Side-chain substitutions in a nanobody against a fungal GST domain protein

The target is a GST N-terminal domain-containing protein from Mycenaceae, possibly just one domain of it: MSVSIIFYDIPSTHPSRTWSPNLWKTRYALNFKSVPYKTVWLEYPEIEGRCKEIGAPPSGAKPDGRPHFTLPVIQDLSTGAVISDSSKIAAYLDATYPDRPRLMPPGTTGLHRAFEEAARMQLDPISRYGPPASHKNLNPLSAEYFRRTREATWGKTLEELTPKGEEDAVEWKKLEDGFGKLDEWIRANGEESSYFMGDALTYADIFVAAYVHWIQLVLPEKWDEIKVWHQGRWAKLLKGLGDYETVV

The binder starts as this nanobody: EVQLLESGGGEVQPGGSLRLSCAASGFTFSNYAMSWYRQAPGKQREWVSTIRENGAIYYAESVKGRFTISRDNAKNTLYLQMSSLRAEDTAVYYCAKIERPPSLLYGYSRIYWGQGTLVTVKP

The predicted pose of the binder on its target:
Amino acid sequence: MSVSIIFYDIPSTHPSRTWSPNLWKTRYALNFKSVPYKTVWLEYPEIEGRCKEIGAPPSGAKPDGRPHFTLPVIQDLSTGAVISDSSKIAAYLDATYPDRPRLMPPGTTGLHRAFEEAARMQLDPISRYGPPASHKNLNPLSAEYFRRTREATWGKTLEELTPKGEEDAVEWKKLEDGFGKLDEWIRANGEESSYFMGDALTYADIFVAAYVHWIQLVLPEKWDEIKVWHQGRWAKLLKGLGDYETVV
Amino acid sequence: EVQLLESGGGEVQPGGSLRLSCAASGFTFSNYAMSWYRQAPGKQREWVSTIRENGAIYYAESVKGRFTISRDNAKNTLYLQMSSLRAEDTAVYYCAKIERPPSLLYGYSRIYWGQGTLVTVKP
């Protein structure tokens, strides 16, 4: 079978090479749909130039309003499409490859969009821990870019963002409570339910698993704590997505 | 509630001029970067120009030298003076308020859009 999709990802020094939750959303999706792809690795400073070269649209704006080009991006050589944004990529894959396992069951795209918003709010406390830890795993050019841009946006150093002492206890409890809410949503389908839609793995599960996998990769000591939370829910979720962790 | 109401669009001959206005309400106007975007039929919305809260100004290369962005913080109004207009400038022009991302889990700023005003440059 010929490779039809180029997936642009950001490398790290971690043995898995990939790391970012936003890129894992797309990597899980590609693997789940079994669409042939290959990875092109871009360091952060290379992203804008490459996006312009291939015609990838900006994902949004920088704080000064100028266009901001981000990954994930896929280039589908079979259709000529270039798609930016993990949620748009997922929708594209379902529309273009309907004979492959569906990421979002018919009629549920809007519910998945609402779910992503709600889930991101529950997971938000990880933003104090994940990005500073991610920086430590980046190659030098990307590490410089990452620190400079995030510190400029937030007005704090990465070290200042990382909670310490009593603040750490408070923020960590908020994270545990957020994961607890997500667990509660799964259990709303039944106490033994495995997935957000019950017995079917969908993009809702991929979305959350991408963040859990990120924590496992960049915060292994914190993962040791999280993996036993809520009856081991998050370890079970990652296990359910284990067949979809291929990095090609 | 953020409200952005554009005006000043219309038909113009090539080489002509138009001035767009955007009346803003529902937020402290002087604290935010404000932008103009445009969307031609069948194309993606594209950035045109930004004026920051501190007065710094940026233009897309395609309009540099022809368009001038300005703001009047006392009137909560954003302006775009367009001159030397070309057929490729035909688009719906949108006023935009630019916010910092909600958290580090987001990679880019959030944008609040106006209703848009149509500019047509006759061929």

The site has two parts. One is a stretch of strand and loop from target Gly55 to Thr70. The other is helical, mixing charged Glu117, Arg120 and Asp124 with hydrophobic Met121, Leu123, Ile126, Trp154 and Tyr211. Residues are numbered sequentially along each chain, not by an antibody scheme.

All structures and binding outcomes here come from computation, and none has been measured. Each round alters the working design, the best one so far. At first this is the starting nanobody, which cannot be placed on the target with confidence.

Round 1 makes the substitution S109Y in CDR3, and predicted binding is greatly improved. The nanobody now has a defined pose, with its Tyr109 lying against target Ala61, Lys62 and Pro63 and forming a backbone-to-backbone hydrogen bond with Ala61. Serine has the same backbone, so the gain probably comes from the broad ring covering this stretch. S109Y is kept.

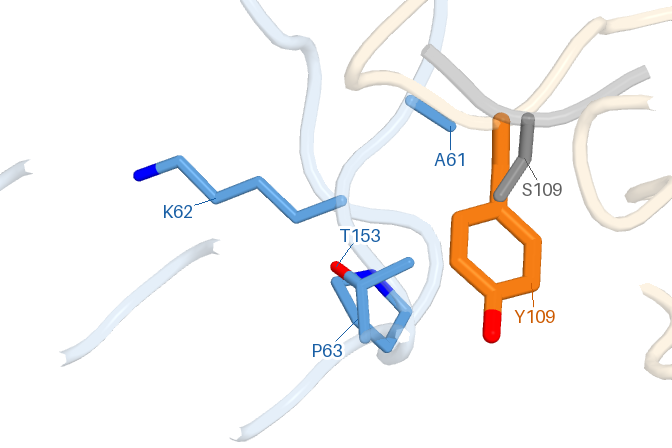
S109Y beside target Ala61, Lys62, Pro63 and Thr153, with the old side chain gray, the new one orange and target residues blue. Here and below, any dashes link polar atoms that lie close in one sampled model; only those that persist from model to model count as bonds in the text.

Round 2, Y58D+Q-for-Tyr at 106 (Y58D+Y106Q), is computed to be favorable. In CDR2, Tyr58 rested against target Asp64, whereas Asp58 forms a salt bridge with target Arg66, at the price of a like charge near Asp64. In CDR3, Gln106 still touches target Arg120 but lacks the tyrosine's hydrogen bond to it.

Other contacts shift too. Binder Arg52, Ser103 and Leu104 gain contacts with target Asp64, Arg120 and Asp124, respectively, while binder Thr50 leaves Gly65 and binder Arg100 leaves Thr153 and Trp154. Neither substitution can be credited alone, and both enter the working design.

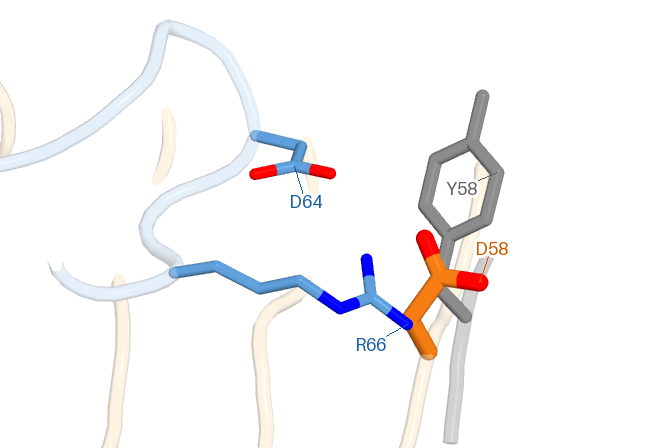
Y58D with target Asp64 and Arg66.

Round 3 tries Q106D and gives a large predicted loss. Binder Gln106 lay against target Arg120, and with aspartate no reliable pose remains. An acid might seem a good partner for arginine, but target Glu117 is also nearby and may repel it.

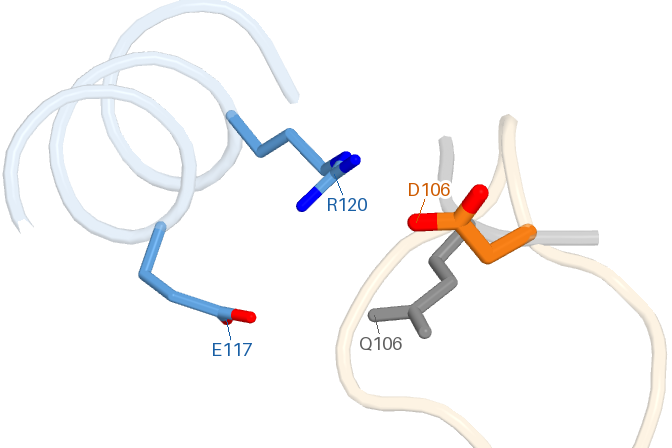
Q106D laid onto the earlier pose, with target Glu117 and Arg120.

In round 4, D58W sharply reduces predicted binding. The charge that paired with target Arg66 is removed, and the nanobody's placement becomes uncertain. Since an earlier design held a pose with uncharged tyrosine here, tryptophan's bulk may also be to blame.

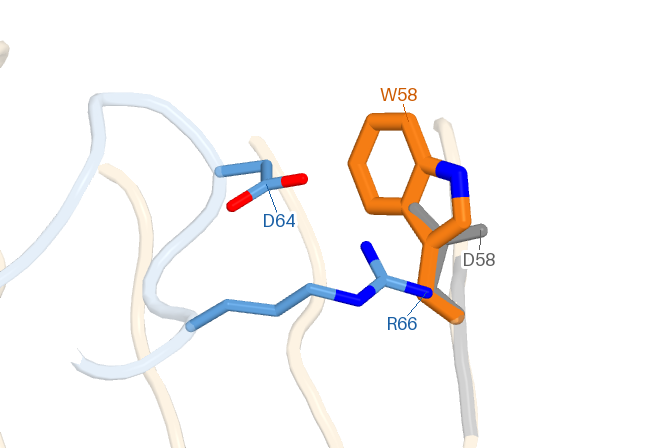
D58W laid onto the earlier pose, with target Asp64 and Arg66.

Round 5 tries L104Q in CDR3 and gives a predicted gain. Like the leucine, Gln104 hydrogen-bonds through its backbone to target Asp124, and it adds contact with target Trp154. Elsewhere, binder Gln44 loses its packing against target Gly55. Glutamine may suit a partly polar spot, reaching the ring while its amide stays compatible with water. L104Q is carried forward.

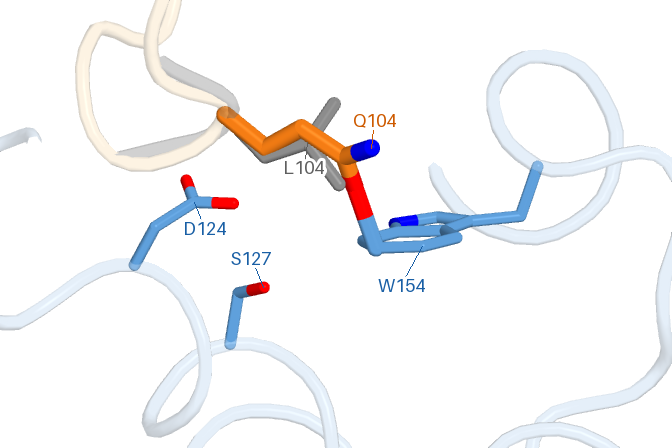
L104Q with target Asp124, Ser127 and Trp154.

Round 6, T50Y in CDR2, is computed to be strongly unfavorable. Binder Thr50 touches target Asp64 and hydrogen-bonds to its backbone. Tyrosine touches both Asp64 and Arg66, and binder Asp58 is no longer close to the like charge of Asp64, but the hydrogen bond is gone. That bond seems to be worth more than the added contact.

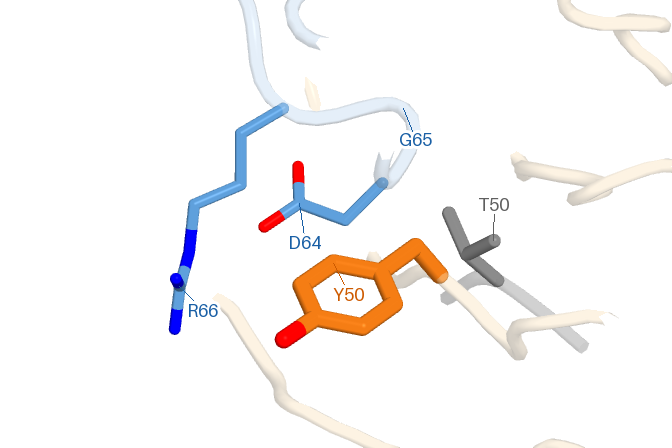
T50Y with target Asp64, Gly65 and Arg66.

Round 7 combines P102L+L105W in CDR3, and predicted binding is greatly reduced. Binder Pro102 sat against target Met121, while Leu105 nestled among target Arg120, Leu123, Asp124, Ile126, Ser127 and Tyr211. The variant has no dependable pose. Tryptophan may overfill that pocket, or losing proline may loosen the loop, and this round cannot separate the two.

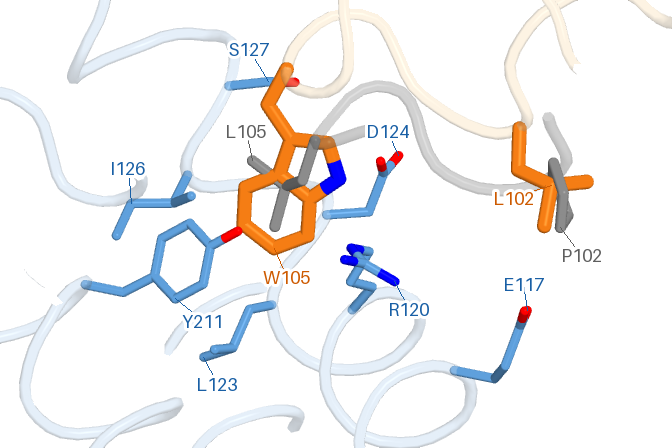
P102L+L105W laid onto the earlier pose, with target Glu117, Arg120, Leu123, Asp124, Ile126, Ser127 and Tyr211.

In round 8, Y109Q brings a large predicted loss. Without the ring that covered target Ala61, Lys62 and Pro63, the nanobody cannot be confidently placed. A flexible amide is apparently a poor replacement for that flat surface.

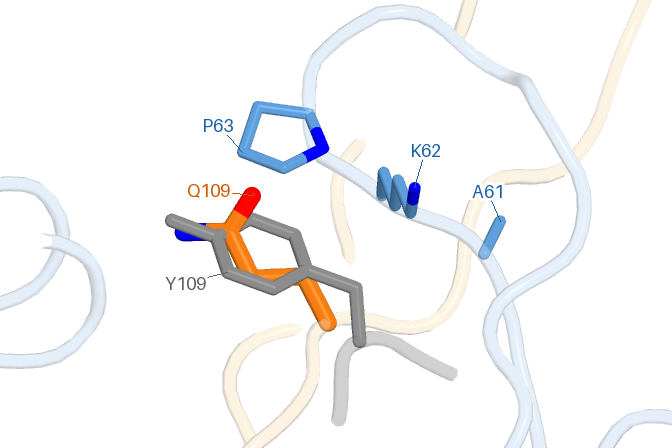
Y109Q with target Ala61, Lys62 and Pro63.

Round 9, R52Y+G107V, is computed to be highly unfavorable. Binder Arg52 lay against target Asp64, and the backbone of binder Gly107 hydrogen-bonded to target His68. No trustworthy pose survives. The cause could be the loss of a positive charge beside an acid, a branched side chain where CDR3 needs glycine's freedom, or both.

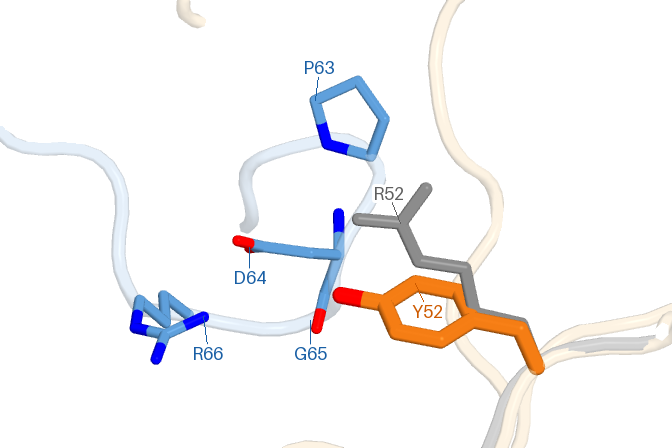
R52Y laid onto the earlier pose, with target Pro63, Asp64, Gly65 and Arg66.

Round 10 makes T50V, and predicted binding is much reduced. Valine touches target Gly65 but loses threonine's packing and hydrogen bond with Asp64. The two side chains are nearly the same shape, with a methyl replacing the hydroxyl. Together with T50Y, this suggests that the position needs a hydroxyl at just this reach.

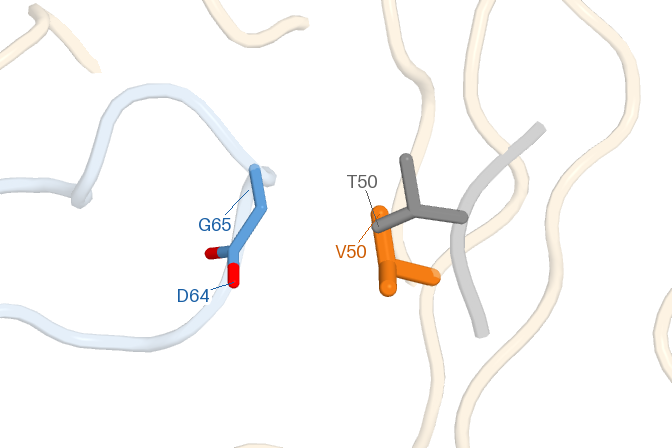
T50V with target Asp64 and Gly65.

Round 11 tests L105Q, with a large predicted loss. Binder Leu105 filled the pocket lined by target Leu123, Ile126 and Tyr211, and glutamine leaves the pose unresolved. This single substitution shows that the position matters by itself, probably because burying an amide among hydrophobic groups is costly.

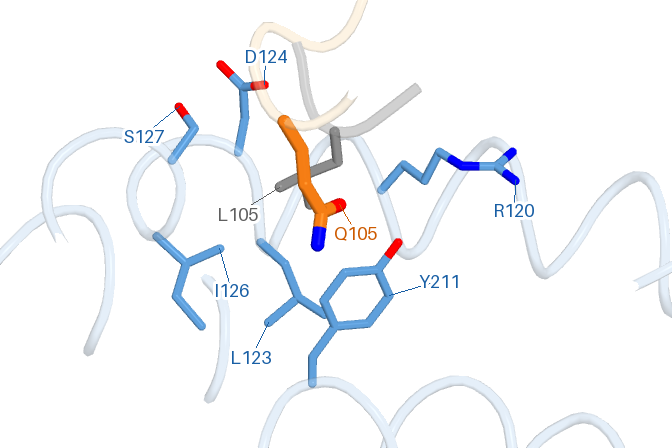
L105Q laid onto the earlier pose, with target Arg120, Leu123, Asp124, Ile126, Ser127 and Tyr211.

In round 12, L105N is computed to be strongly unfavorable. Asparagine roughly shares leucine's branched outline, yet it gives no convincing pose. The pocket therefore appears to need nonpolar character as well as shape.

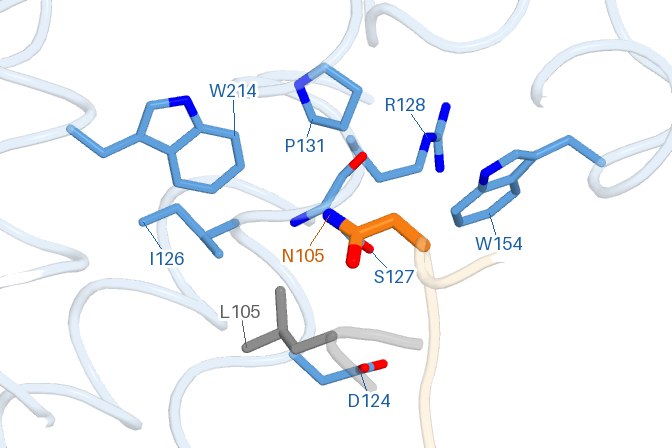
L105N with target Asp124, Ile126, Ser127, Arg128, Pro131, Trp154 and Trp214.

Round 13 combines Q104F+I111T, which greatly reduces predicted binding. Binder Phe104 touches target Ser127, Pro131 and Trp154 but loses the backbone hydrogen bond to Asp124. Binder Ile111 rested on target Gly60 and Ala61, whereas the smaller threonine only grazes Ala61. Either change could account for the loss.

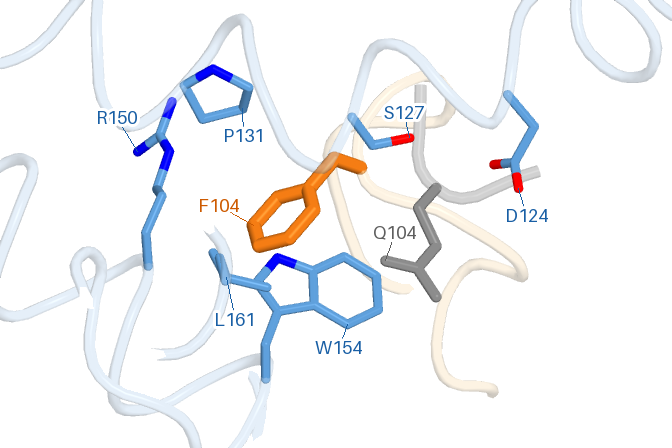
Q104F with target Asp124, Ser127, Pro131, Arg150, Trp154 and Leu161.

Round 14, Y109N, is computed to be unfavorable. Asparagine keeps the backbone bond and packing with target Ala61 and adds a hydrogen bond to the Lys62 backbone, but gives up packing on Lys62 and Pro63. Binder Gly107 also loses its bond to target His68. The ring again seems valuable, though the contacts do not explain why asparagine costs less than glutamine.

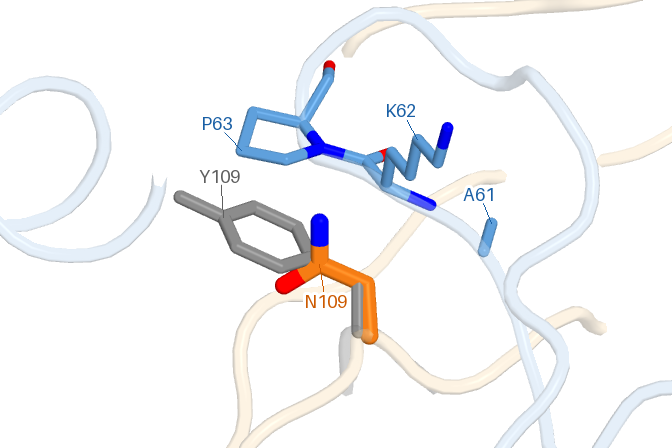
Y109N with target Ala61, Lys62 and Pro63.

Round 15 tries Q104I and gives a large predicted loss. Isoleucine touches target Ser127, Arg150 and Trp154, but the backbone bond to Asp124 disappears. Binder Ser103 also loses its hydrogen bond to target Arg120, and binder Leu105 loses contact with Arg120 and Leu123. Isoleucine, perhaps like phenylalanine, seems to gain its own contacts by pulling the loop out of place. Leucine kept the backbone bond, so hydrophobicity alone is unlikely to be the cause.

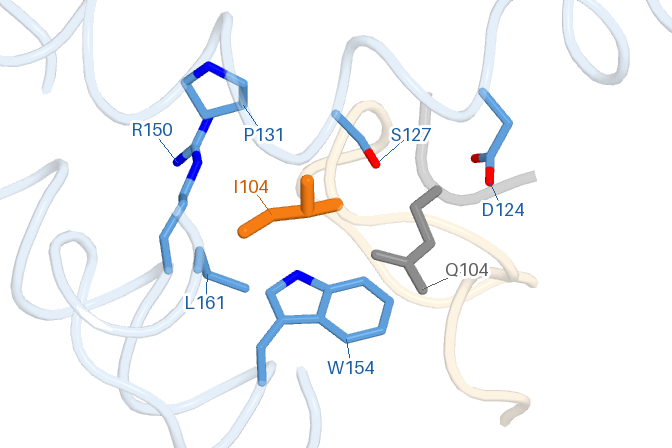
Q104I with target Asp124, Ser127, Pro131, Arg150, Trp154 and Leu161.

The best design overall is the working design from round 5, carrying Y58D+L104Q+Y106Q+S109Y. Its interface is modelled with confidence, and its predicted binding is greatly improved over the start.

Its sequence is: EVQLLESGGGEVQPGGSLRLSCAASGFTFSNYAMSWYRQAPGKQREWVSTIRENGAIDYAESVKGRFTISRDNAKNTLYLQMSSLRAEDTAVYYCAKIERPPSQLQGYYRIYWGQGTLVTVKP

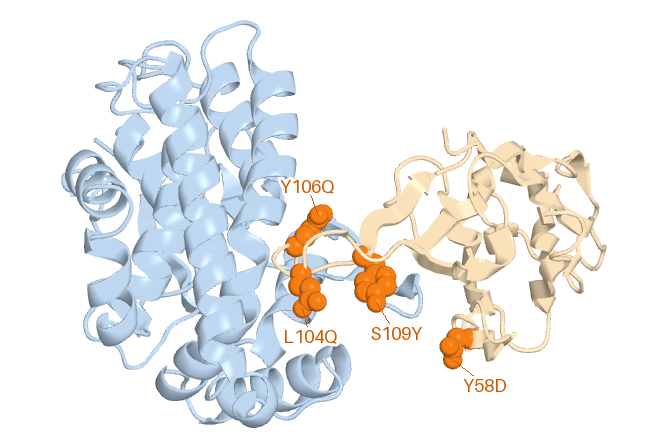
The whole final complex, with the target pale blue, the binder pale orange and the side chains that differ from the start as orange spheres.

The predictions favor a binder whose CDR3 grips both parts of the site. On the helical side, they favor a medium-sized nonpolar residue, Leu105, in the pocket at target Leu123, Ile126 and Tyr211. Beside it, binder Ser103 and Gln104 hydrogen-bond to target Asp124, with the glutamine also reaching Trp154, and binder Arg110 pairs with target Glu117. On the strand and loop side, they favor an aromatic Tyr109 over target Ala61 to Pro63 and the small hydroxyl-bearing Thr50 at the backbone of target Asp64. An acid at binder position 58, facing target Arg66, also appears to fit.

The predictions disfavor amides at binder positions 105 and 109, aspartate at 106, tryptophan at 58, and substitutions at 50 or 104 that trade a hydrogen bond for different packing. Binder Arg52, Pro102, Gly107 and Ile111 were changed only in pairs, so keeping them is prudent, although their separate contributions are unknown.